# A minibinder interface on a Micromonospora LuxR family protein

The target was a regulatory LuxR family protein from Micromonospora, and the sequence used may represent a single domain of it. Its binding site combined a largely hydrophobic helical surface, neighbouring turns with exposed backbone groups, and a short strand.

Target sequence: MPVHDGLATAPPAGDSLPTLEVSKLDRDILRQLAAGHTDEATAVRLNVSPRTVRRRVALIGEQLGVQGRFGLGVAAAQLGLVSVRRR

Starting minibinder, 80 residues: SRLRRILRRLRRAARRNGISPEIFANFAEDFRRYYHRHFPHHHHDDDDALEALVEQIEADFARVRRDVRAGRAGRIRLRL

In the starting design, binder helices 2 and 3 covered target Phe70 and Val74, while the binder's terminal strand paired with target Leu20 to Val22. All structures and outcomes came from comparing computed models of the complex, and none was measured.

## The helical face

The first mutant had phenylalanine in place of Leu53 and tyrosine in place of Asp60, and by the model it was far less likely to bind than the starting design. Leu53 had only grazed target Phe70, but Asp60 had hydrogen-bonded to the backbone of target Gln67 and Gly68. The mutant could not be placed reliably. A bulky ring probably fitted that turn less well than a small carboxylate, although either mutation could have contributed.

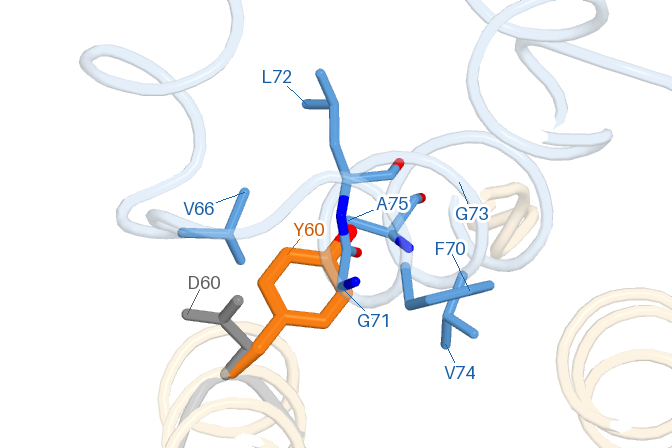
Tyrosine in place of Asp60, laid onto the earlier pose near target Val66, Phe70 and Gly71, with the old side chain gray, the new one orange and target residues blue. Dashes in these pictures mark polar contacts in a single prediction; the discussion ignores those that don't recur across predictions.

With threonine in place of Ile23 and asparagine in place of Asp30, the binder was predicted to bind more tightly. Thr23 gave up isoleucine's contacts with target Ala77 and Val84 but added a hydrogen bond to target Gln78, as did binder Ser20. Asp30 had hardly reached the target, whereas Asn30 hydrogen-bonded to the backbone of target Ala34, plausibly because an amide can donate to a carbonyl and a carboxylate cannot. The two effects were not separated, and this mutant became the current lead.

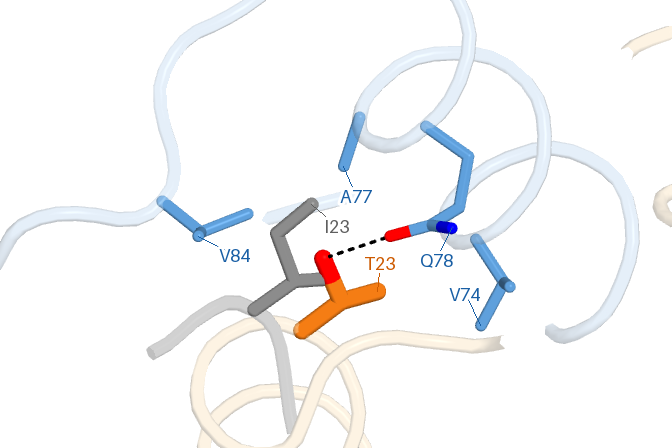
Threonine in place of Ile23, beside target Val74, Ala77, Gln78 and Val84.

Glycine in place of Phe31, together with tyrosine in place of Arg63, made predicted binding much weaker than for the current lead. Phe31 had rested against target Phe70, and Arg63 had hydrogen-bonded to the backbone of target Gly65. No dependable arrangement emerged. Glycine removed an aromatic ring and may have loosened helix 2, while tyrosine may have failed to replace arginine's flexible reach.

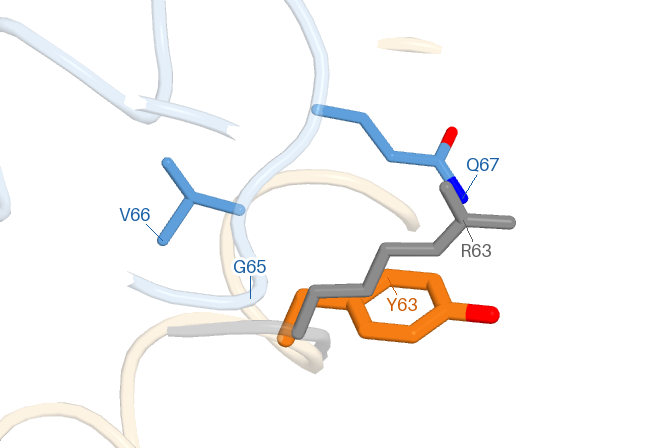
Tyrosine in place of Arg63, near target Gly65, Val66 and Gln67.

A mutant carrying glutamate in place of Gln56 and arginine in place of Phe61 was much less likely to bind, by the model. Gln56 had touched target Gln67, and Phe61 had covered target Val74. The new complex was too uncertain to interpret, but a charge introduced into the hydrophobic face seemed the likelier cause.

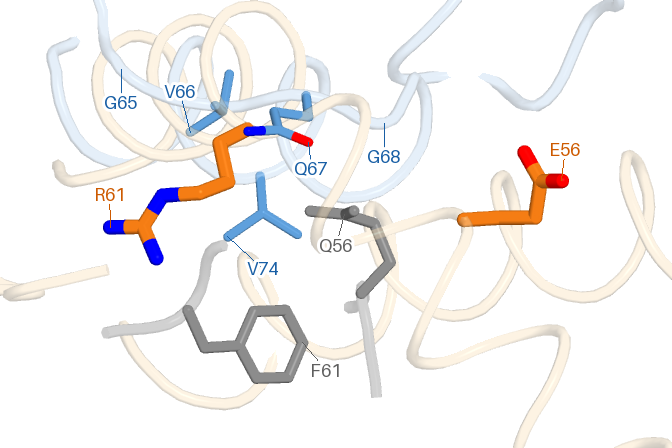
Arginine in place of Phe61 and glutamate in place of Gln56, laid onto the earlier pose near target Gln67 and Val74.

Leucine in place of Ile19 and phenylalanine in place of Tyr34 gave a binder predicted to bind far more weakly. Ile19 had lain against target Val74 and Gln78, and Tyr34 against target Phe70. The model found no convincing placement, even though the mutations only moved a branch and removed a hydroxyl. The earlier contacts did not explain so large an effect.

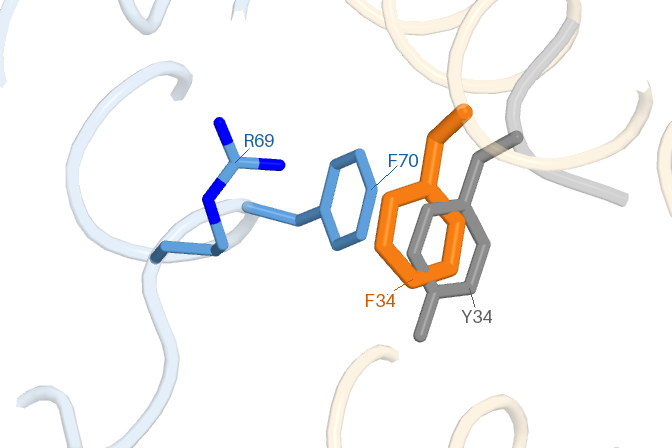
Phenylalanine in place of Tyr34, beside target Arg69 and Phe70.

## The polar rim and adjoining contacts

Arginine in place of Glu29 and glutamine in place of Leu80 made the binder far more likely to bind, by the model. Glu29 had made no consistent contact, whereas Arg29 lay against target Arg86. Position 80 had no lasting partner before or after. Arginines can stack despite their like charges, but this contact hardly explained the size of the gain, particularly as binder Asn26 and Arg33 lost hydrogen bonds to the target backbone. Both mutations were carried forward in the current lead.

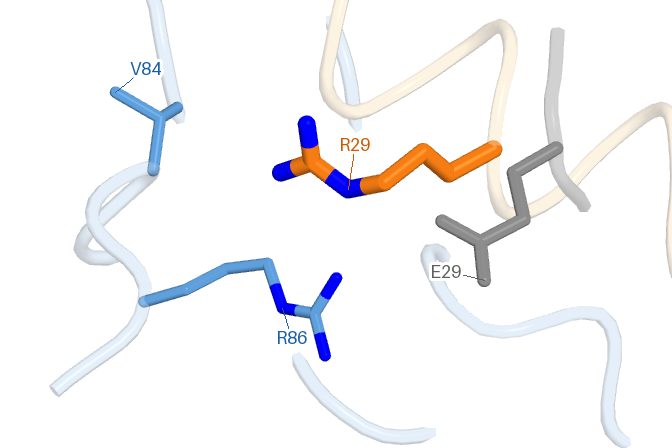
Arginine in place of Glu29, near target Val84 and Arg86.

The next mutant, with tryptophan in place of both Asn30 and Val64, was predicted to bind much more weakly. Asn30 had bonded to the backbone of target Ala34, and Val64 had touched target Val66. The model settled on no clear binding mode, possibly because these closely fitted positions lacked room for such large rings.

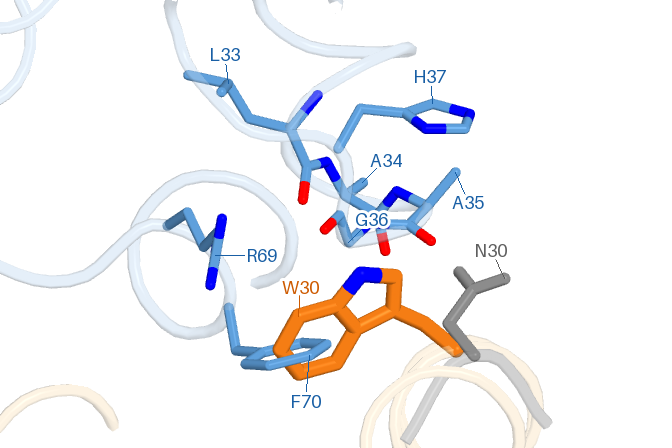
Tryptophan in place of Asn30, laid onto the earlier pose near target Ala34, Ala35 and Gly36.

With lysine in place of Asp60 and alanine in place of Arg77, binding became far less likely in the model, which offered no trustworthy complex. Lysine could not accept hydrogen bonds from the backbone of target Gln67 and Gly68 as aspartate could. Arg77 had paired with target Leu20 and Val22 through its backbone, which alanine could in principle preserve, but a methyl group was unlikely to match its packing against target Thr19 and Glu21.

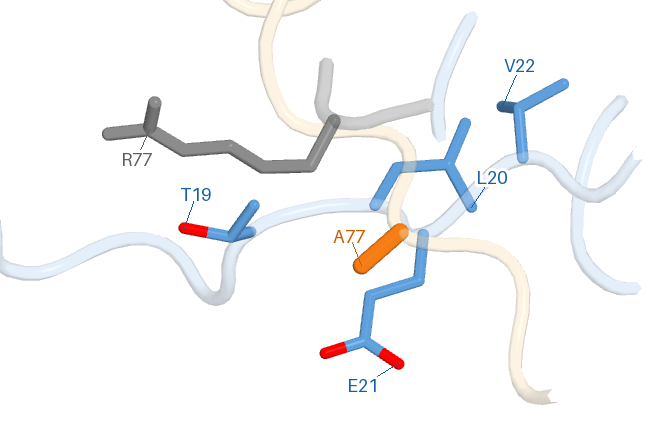
Alanine in place of Arg77, laid onto the earlier pose beside target Thr19 to Val22.

Leucine in place of Ile57, combined with alanine in place of Arg75, greatly weakened predicted binding. Ile57 had packed against target Phe70, but Leu57 merely brushed target Val74. Ala75 kept neither arginine's contact with target Leu17 nor its backbone pairing with target Leu20. The binder also shifted, and its Asp60 lost the bond to target Gly68, suggesting that one or both original side chains helped to seat it.

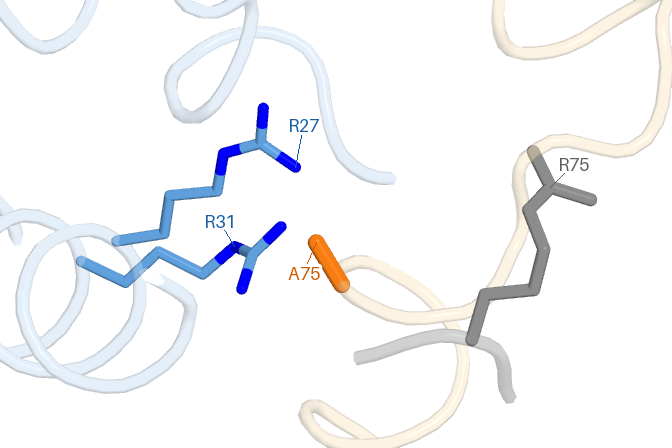
Alanine in place of Arg75, with the old binder laid onto the new pose near target Arg27 and Arg31.

The model judged a mutant with alanine in place of Arg29 and leucine in place of Asp60 much less likely to bind. Its position on the target was unresolved. Alanine removed the side chain that had reached target Arg86, and leucine offered no hydrogen-bond acceptor to target Gln67 and Gly68. As with tyrosine and lysine at position 60, losing the carboxylate was a plausible cause, though it was never tested alone.

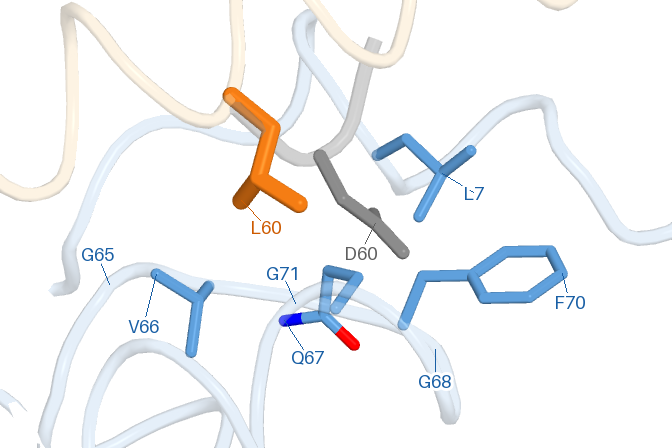
Leucine in place of Asp60, near target Val66, Gln67, Gly68 and Gly71.

## The paired strands and helix 2

Isoleucine in place of Phe31 and tyrosine in place of Ile76 led to far weaker predicted binding. Ile31 still touched target Phe70. Ile76 had sat against target Leu20 and Val22, whereas Tyr76 left the valine and extended to target Leu64, Leu79 and Leu81. The binder moved, and its Ser20 lost a hydrogen bond to target Gln78. The larger ring may have found its new neighbours at the expense of the overall fit.

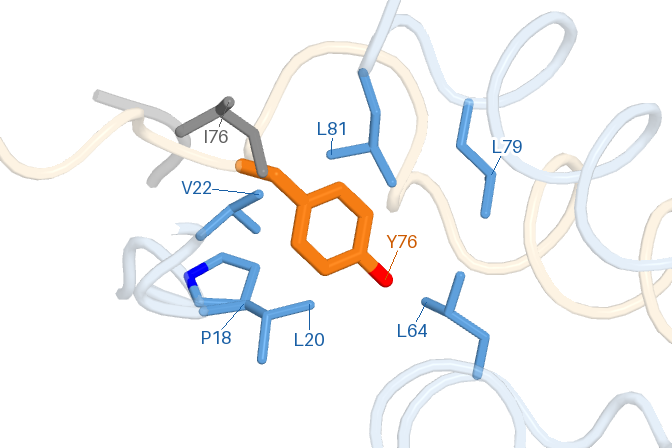
Tyrosine in place of Ile76, among target Leu20, Val22, Leu64, Leu79 and Leu81.

A binder with aspartate in place of Asn30 and leucine in place of Arg79 was far less likely to bind, by the model. Asp30 stayed against target Ala34 and Ala35 but lost the backbone hydrogen bond. Leu79 preserved strand pairing with target Val22 but could not form arginine's salt bridge to target Glu21. Packing apparently did not compensate for losing one or both polar interactions.

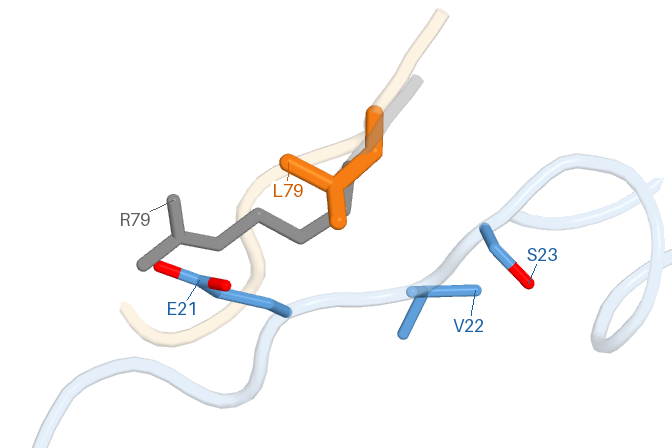
Leucine in place of Arg79, beside target Glu21, Val22 and Ser23.

## The binder's loops and the flanks of the site

Leucine in place of Ser20 and isoleucine in place of Thr23 produced a mutant predicted to bind more tightly. Both hydroxyl bonds to target Gln78 disappeared, although Leu20 kept its backbone bond to that residue. The restored Ile23 again reached target Ala77 and Val84, and binder Asn26 and Arg33 regained bonds to the backbone of target Ala34 and Ala35. Broader hydrophobic cover may have seated helix 2 better in this setting. This mutant became the current lead.

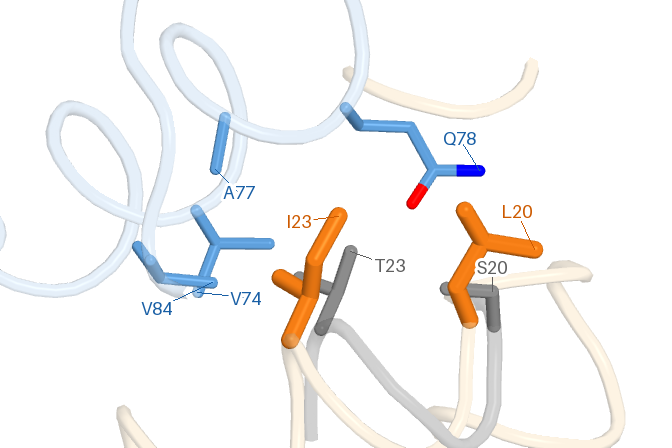
Isoleucine in place of Thr23 and leucine in place of Ser20, near target Val74, Ala77, Gln78 and Val84.

With isoleucine in place of Asn26 and phenylalanine in place of Asn30, predicted binding was much weaker. Both asparagines had hydrogen-bonded to the backbone of target Ala34. Ile26 made only glancing contact, while Phe30 lay against target Ala35 and Gly36 with no such bond. Binder Arg33 also lost its bond to target Ala35, supporting the inference that this helix end favored hydrogen-bond donors.

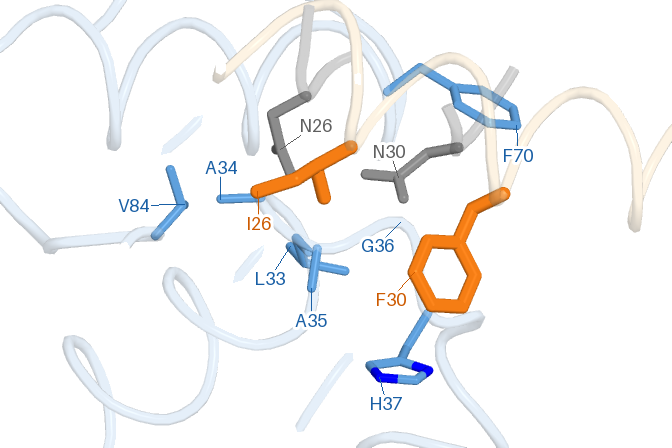
Phenylalanine in place of Asn30 and isoleucine in place of Asn26, near target Ala34, Ala35, Gly36 and Val84.

Phenylalanine in place of Val64 and lysine in place of Arg72 left the binder much less likely to bind, by the model. Val64 had fitted against target Ala75 and Gln78. Arg72 had spanned target Leu17, Leu64 and Leu79 while bonding to the backbone of target Pro18. No reliable geometry was obtained. Crowding at position 64 would agree with the tryptophan mutant, but lysine also lacked arginine's flat, multiply bonding tip.

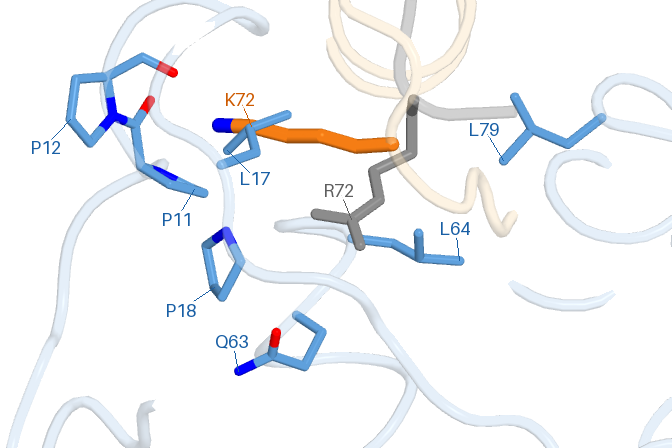
Lysine in place of Arg72, laid onto the earlier pose near target Leu17, Pro18, Leu64 and Leu79.

A mutant with methionine in place of Asn30 and tyrosine in place of Ala70 was predicted to bind more weakly. Met30 covered target Ala34 to Gly36 but lacked asparagine's hydrogen bond, and binder Ile23 lost contact with target Val84. Position 70 only skimmed target Gly14 and Leu17 in either form. The decline was smaller than in the mutants with rings at position 30, perhaps owing to methionine's flexibility, although the accompanying mutations differed.

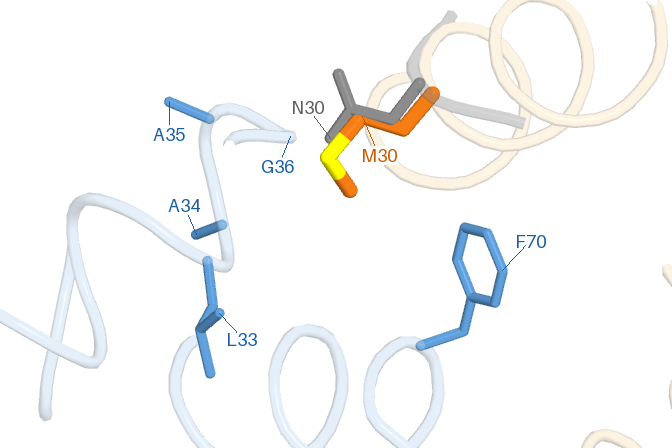
Methionine in place of Asn30, beside target Ala34, Ala35 and Gly36.

Histidine in place of Gln56 and tyrosine in place of Arg72 made binding far less likely in the model. His56 retained little of glutamine's contact with target Gln67. Tyr72 still touched target Leu64 and bonded to the backbone of target Gln63, but it gave up target Leu17, Pro18 and Leu79. Binder Arg79 also came close to target Arg56, which may have added charge repulsion.

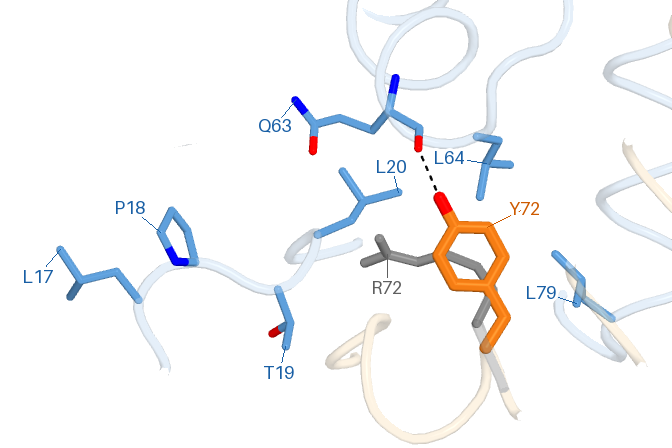
Tyrosine in place of Arg72, near target Leu17, Pro18, Gln63, Leu64 and Leu79.

With threonine in place of Ile23 and phenylalanine in place of Arg79, the binder was predicted to bind far more weakly. Thr23 again traded packing for a hydrogen bond to target Gln78. Phe79 made no lasting contact, losing the salt bridge to target Glu21 and the backbone pairing with target Val22 and Lys24. Binder Arg72 also released target Pro18 and Leu79. Since earlier leads had carried Thr23, the strand mutation seemed the likelier cause.

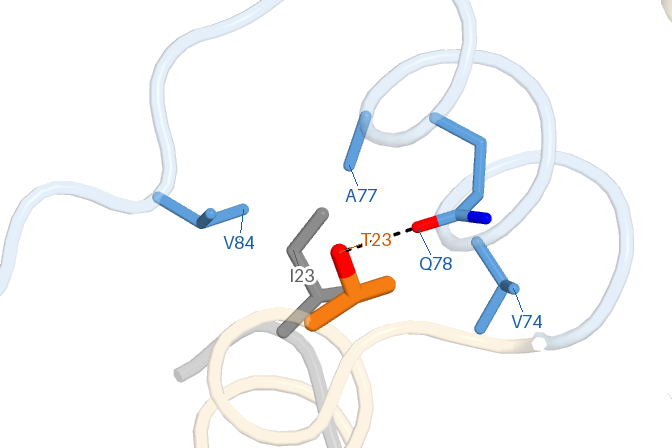
Threonine in place of Ile23, beside target Val74, Ala77, Gln78 and Val84.

## The whole interface

The best design overall was the lead that introduced Leu20 and restored Ile23, and it was predicted to bind far more tightly than the start. It carried leucine in place of Ser20, arginine in place of Glu29, asparagine in place of Asp30 and glutamine in place of Leu80.

Final sequence: SRLRRILRRLRRAARRNGILPEIFANFARNFRRYYHRHFPHHHHDDDDALEALVEQIEADFARVRRDVRAGRAGRIRLRQ

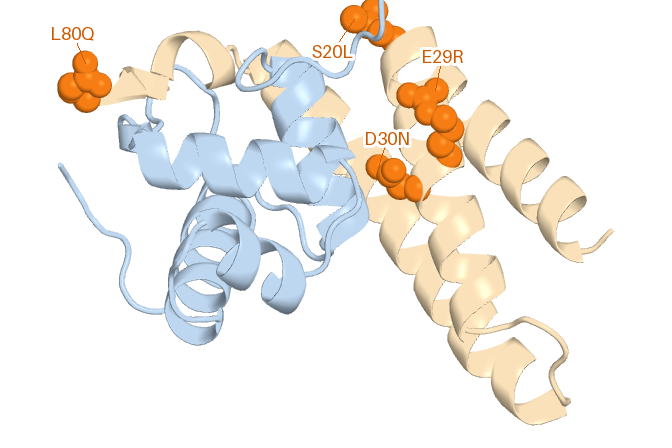
The final complex, with the target pale blue, the binder pale orange and the side chains that differ from the start as orange spheres.

Because mutations came in pairs, the preferences at individual positions remained inferences. The predictions favored a hydrophobic centre over target Phe70 and Val74, built from aromatic binder residues at 27, 31, 34 and 61 and isoleucines at 19, 23 and 57, with threonine tolerated at 23. Around it, they favored polar side chains matched to the target's backbone: Asn26 and Asn30 as donors to target Ala34, and Asp60 as an acceptor from target Gln67 and Gly68. Binder Arg29 and Gln80 were favored together, for unclear reasons.

Toward the binder's terminus, the predictions favored Arg72 across the target's leucine patch and intact strand pairing through Arg75, Arg77 and Arg79, with a compact hydrophobic residue at 76 and a positive charge at 79 facing target Glu21. They argued against glycine or charge in the hydrophobic centre, large rings at binder positions 30, 64 and 76, and exchanging the polar interactions of Asn30, Asp60 or Arg79 for hydrophobic bulk.